# Side-chain swaps in a nanobody against a DNA-binding protein

The target was a DNA-binding protein, possibly a single domain of it.

Target sequence: MPGTLLLDSEGLSKLYRKDRTVMALVQAAAEEGVRVATSAMTTLEADYERIHPARIKWILSRVDVHDVTKEITDQAAALLRAHRLHGHTYAIDAAFAVIARDASRPVTVLTSDPEDLTLLCGPSVGVVKV

Starting nanobody, numbered sequentially along the chain: DVQLVESGGGLVHPGGSLRLSCAASGRTFGFILLGWFRQAPGKDREFVAAIMNKSRIKYYADSVQGRFTISRDNDKNSVYLQMNSLKPEDTAVYYCAAWARDPGSSRNPWQMYWGRGTQVTVSS

All structures and binding effects here were computed, not measured.

## 1. Asn53Asp

Asn53Asp placed the binder far below the starting design in predicted binding. Asn53, in CDR2, had no steady contact, and the variant gave no reliable pose. This loop faced the target's Glu31 and Glu32, so the added negative charge may have been repelled. The starting sequence remained the working design.

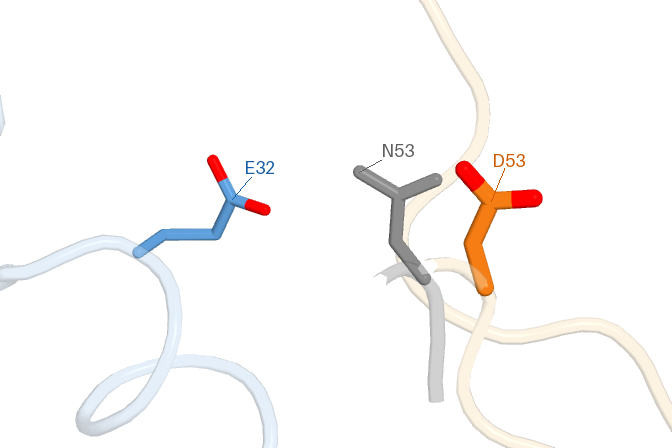
Asn53Asp near target Glu32, with the old side chain gray, the new one orange and target residues blue. Dashes in these pictures mark polar contacts in a single prediction; the text follows the consensus of the predictions, so the two can differ.

## 2. Arg107His + Asn108Ala

Arg107His + Asn108Ala strengthened predicted binding. In CDR3, Arg107 had rested against the target's Pro123 and Ser124, whereas His107 only grazed its Arg105 and Pro106. Position 108 brushed target Pro106 either way.

Binder Trp110 gained a backbone hydrogen bond to target Thr108, while Trp99 and Met112 lost packing on the target's strands. The loop may have settled better, though neither swap could be credited alone. Both were kept.

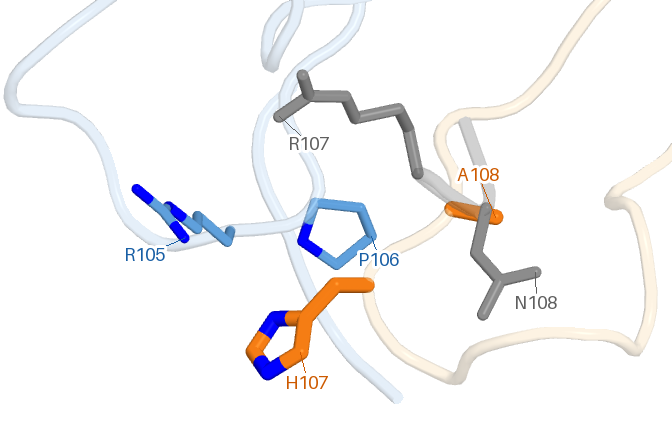
Arg107His + Asn108Ala near target Arg105 and Pro106, with the old binder laid onto the new pose.

## 3. Gly30Arg + His107Asp

With Gly30Arg + His107Asp, the binder was predicted to grip the target better. Asp107 turned a glancing contact into a salt bridge with target Arg105, while CDR1 position 30 had no steady contact before or after. The charge pairing was a plausible cause, but it was not tested separately. Both swaps were carried forward.

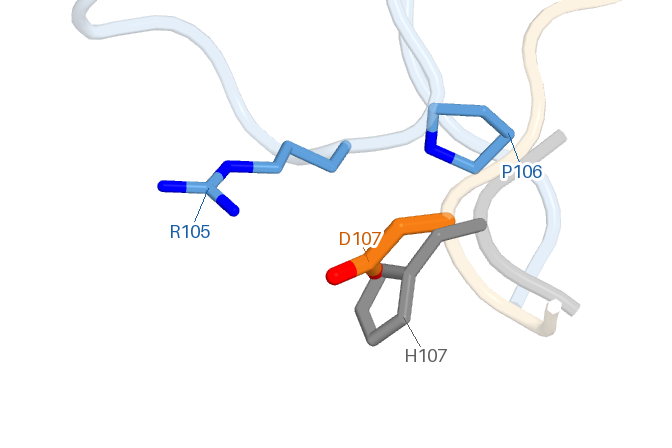
His107Asp beside target Arg105 and Pro106.

## 4. Leu33Gly + Ser55Thr

The Leu33Gly + Ser55Thr variant was expected to bind far worse, and no dependable pose emerged. In CDR1, Leu33 had covered Ala24 and Leu25 on the target helix, which glycine has no side chain to do. In CDR2, Ser55 had hydrogen-bonded to target Glu31. Threonine retains a hydroxyl, so losing leucine seemed the likelier problem. Both swaps were dropped.

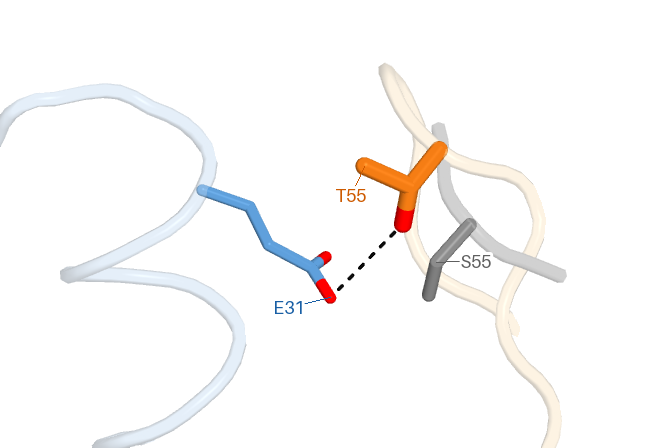
Ser55Thr beside target Glu31.

## 5. Trp99Tyr + Met112Arg

Trp99Tyr + Met112Arg was predicted to bind more strongly than the working design. In CDR3, Trp99 had packed against the target's Leu5, Leu25, Ala28 and Ala29, while the smaller Tyr99 met its Thr21, Leu25 and Val128. Met112 had only skimmed the target, but Arg112 lay along target Lys129 and hydrogen-bonded to its backbone.

Binder Trp110 gained packing on target Leu25 and Ala28, perhaps using the vacated room. Binder Arg101 traded target Pro106 for a hydrogen bond to the Pro2 backbone, and Ile32 and Met52 lost some helix packing. Both swaps were kept.

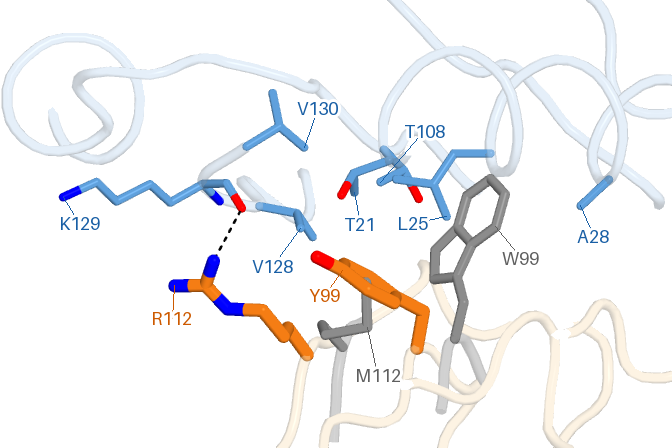
Trp99Tyr + Met112Arg among target Thr21, Leu25, Ala28, Val128 and Lys129.

## 6. Tyr99Arg + Asp107Glu

Tyr99Arg + Asp107Glu fell far below the working design in the predictions and gave no trustworthy pose. Tyr99 had sat against target Leu25 and Val128, a greasy setting where a charge would probably be costly. Asp107, by then hydrogen-bonded to the target's Met1 backbone, was also lengthened, which may have contributed. Neither swap was kept.

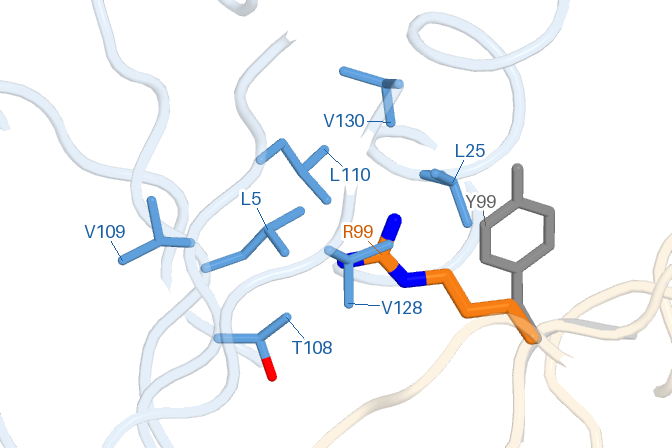
Tyr99Arg near target Leu5, Leu25 and Val128, with the variant laid onto the earlier pose.

## 7. Lys54Arg + Asp107Asn

Lys54Arg + Asp107Asn left predicted binding about as it was. In CDR2, Lys54 had only brushed the target's glutamates, while Arg54 formed a salt bridge with Glu32. Asn107 traded the bond to target Met1 for packing on Pro106, and binder Tyr59 lost target Met23. Gains and losses may have cancelled, and the working design stayed.

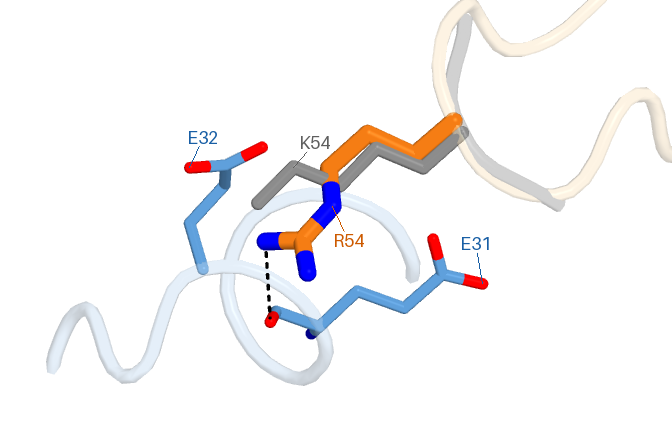
Lys54Arg beside target Glu31 and Glu32.

## 8. Tyr59Val + Ala108Trp

With Tyr59Val + Ala108Trp, the modelled grip was far worse. Tyr59, in CDR2, had lain across target Met23 and Ala24, but the shorter valine merely grazed Arg20. Binder Tyr60 also lost its backbone hydrogen bond to that arginine, though Met52 regained target Ala24. Trp108, like alanine, hardly touched target Pro106. Losing the aromatic cover at 59 was the likelier cause, and both swaps were discarded.

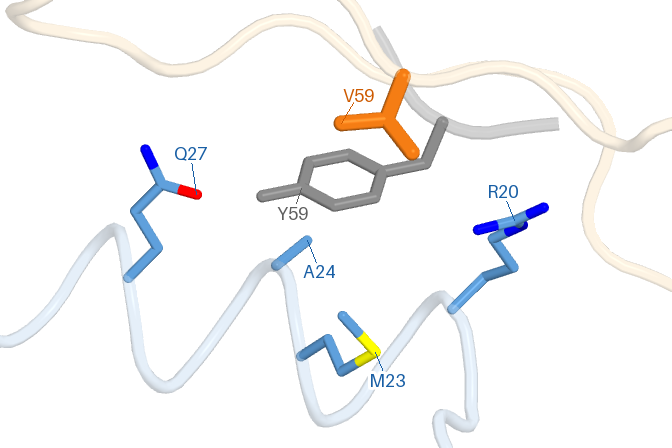
Tyr59Val facing target Arg20, Met23, Ala24 and Gln27.

## 9. Ser55Ile + Arg101Ile

The Ser55Ile + Arg101Ile variant was expected to bind worse. Ile55 touched target Glu31 but lacked serine's hydrogen bond to it. In CDR3, Ile101 lost arginine's bond to the target's Pro2 backbone and found no steady replacement. Either lost bond could have mattered, and neither swap was kept.

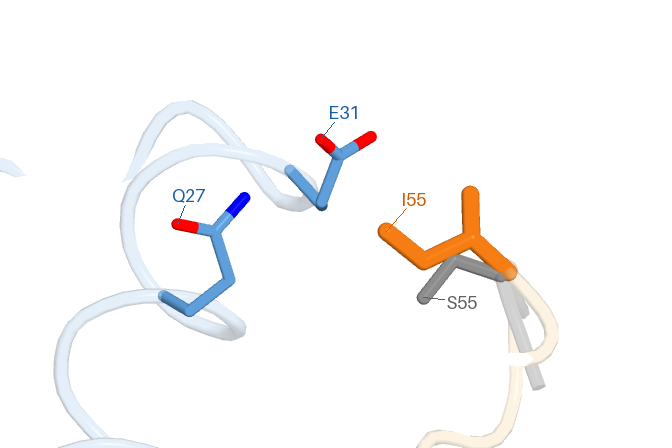
Ser55Ile near target Gln27 and Glu31.

## 10. Met52Thr + Lys54Ser

Met52Thr + Lys54Ser was predicted to bind about as strongly as the working design. In CDR2, Thr52 lost methionine's packing on target Gln27 but hydrogen-bonded to Glu31, as did Ser54. Binder Ser55 lost its own bond to that glutamate, suggesting that the hydroxyls competed. Other packing shifted both ways, and the pair was not adopted.

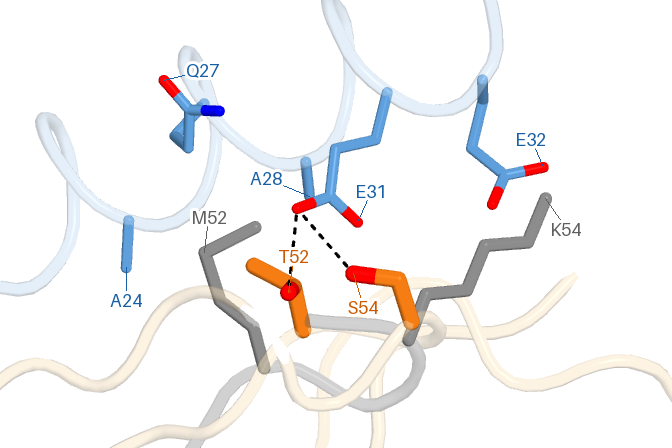
Met52Thr + Lys54Ser along target Gln27, Ala28, Glu31 and Glu32.

## 11. Met52Thr

Met52Thr alone ranked above the working design in predicted binding. Threonine preserved methionine's packing on target Gln27, Ala28 and Glu31, and its hydroxyl added a hydrogen bond to Glu31. Binder Lys54 gained packing and a backbone bond there too, and Phe47 picked up target Thr21, although Tyr99 lost Thr21 and Val128.

A small polar side chain apparently suited this spot, and Lys54Ser had probably offset the benefit in design 10. Thr52 was kept.

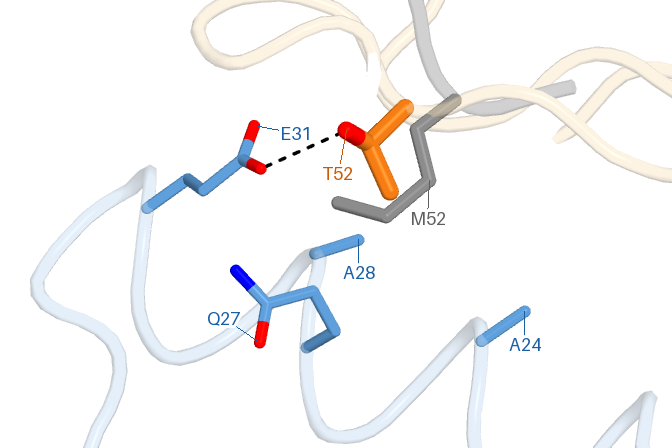
Met52Thr against target Ala24, Gln27, Ala28 and Glu31.

## 12. Gly104Ser + Trp110Leu

Gly104Ser + Trp110Leu made little difference to predicted binding. CDR3 position 104 had no steady contact either way. Trp110 had spanned the target's Leu5, Leu25, Ala28, Ala29, Val34 and Thr108, but leucine retained only the packing and backbone bond at Thr108. Binder Arg101 also lost its bond to target Pro2.

New contacts from binder Leu33, Asn53 and Lys54 to the target helix may have compensated. The working design stayed.

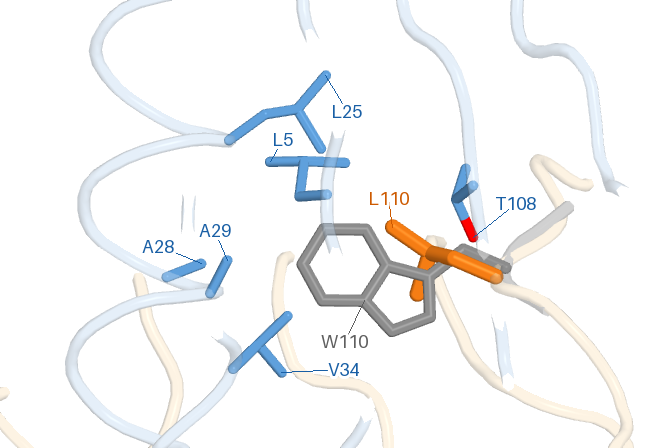
Trp110Leu among target Leu5, Leu25, Ala28, Ala29, Val34 and Thr108.

## 13. Leu34Met + Arg101Tyr

With Leu34Met + Arg101Tyr, the binder was predicted to hold the target less well. CDR1 position 34 had no steady contact with either side chain. Tyr101 still hydrogen-bonded to the target's Pro2 backbone and added packing on Pro2 and Val34. Binder Lys54 gained a salt bridge to target Glu32, while Trp110 lost Ala28. These contacts did not readily explain the decline, and both swaps were dropped.

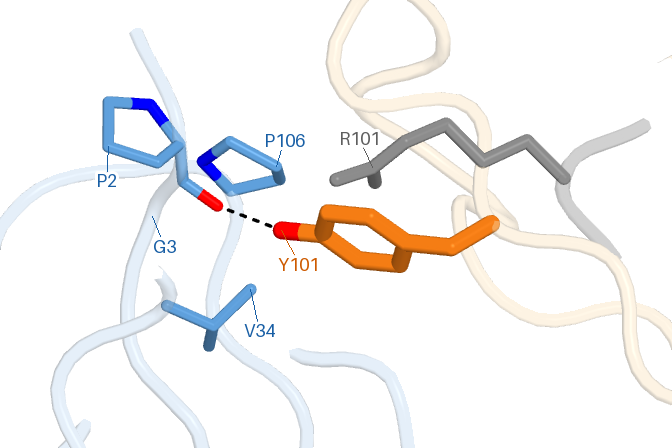
Arg101Tyr near target Pro2, Val34 and Pro106, with the old binder laid onto the new pose.

## 14. Asn53Arg + Trp110Leu

The Asn53Arg + Trp110Leu variant was expected to bind about equally well. Asn53 had only skimmed the target's glutamates, whereas Arg53 made a salt bridge to Glu32 and a backbone hydrogen bond to Glu31. Leu110 again kept only target Thr108, and binder Leu33 again picked up Ala28. Set beside design 1, this suggested that position 53 tolerated positive charge better than negative. Neither swap was adopted.

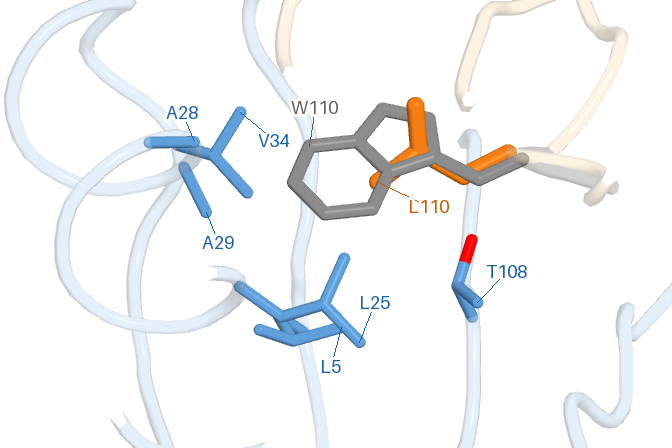
Trp110Leu facing target Leu5, Leu25, Ala28, Ala29, Val34 and Thr108.

## 15. Arg56Tyr + Arg112Asp

Arg56Tyr + Arg112Asp was predicted to bind far less strongly than the working design, with no reliable pose. Arg56, in CDR2, had only grazed target Glu31. Arg112 had packed along target Lys129 and donated a hydrogen bond to its backbone, a role that short, acidic aspartate is ill suited to fill. That loss was a plausible cause, though Tyr56 also removed a positive charge near the glutamates. Both swaps were rejected.

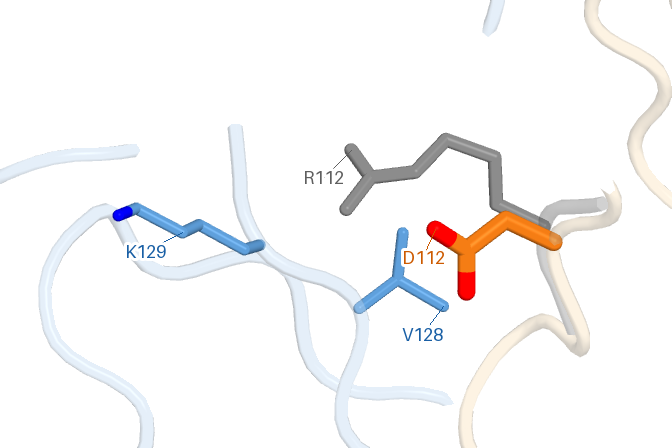
Arg112Asp near target Val128 and Lys129, with the variant laid onto the earlier pose.

## What the predictions favored

Design 11 was the best overall, with a confidently modelled interface and far better predicted binding than the start. It carried Gly30Arg + Met52Thr + Trp99Tyr + Arg107Asp + Asn108Ala + Met112Arg.

Final sequence: DVQLVESGGGLVHPGGSLRLSCAASGRTFRFILLGWFRQAPGKDREFVAAITNKSRIKYYADSVQGRFTISRDNDKNSVYLQMNSLKPEDTAVYYCAAYARDPGSSDAPWQRYWGRGTQVTVSS

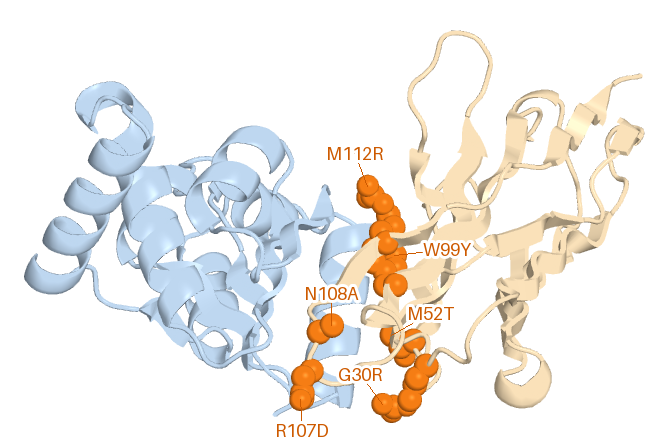
The final complex, with the target pale blue, the binder pale orange and side chains that differ from the start as orange spheres.

The target helix from Arg20 to Glu32 carried much of the interface. At its acidic end, the predictions favored hydroxyls at binder positions 52 and 55 for Glu31, with Thr52 the only gain traced to a single swap. Positive charge fitted nearby, and binder Arg30 ended up paired with Glu32. At the other end, binder Phe47, Tyr60 and Asp62 held target Arg20.

Between them, the favored designs covered target Met23, Ala24 and Leu25 with hydrophobic or aromatic side chains at binder positions 33, 59 and 99. Binder position 110 bonded to target Thr108 through its backbone and accepted leucine as well as tryptophan in the pairs tried. Arginines at binder 101 and 112 reached the target backbone at Pro2 and Lys129.

The clearest thing to avoid was an acid at binder position 53. Paired swaps also argued, less directly, against shrinking 33 or 59, putting a charge at 99, making 55 nonpolar, or replacing the arginines at 101 and 112.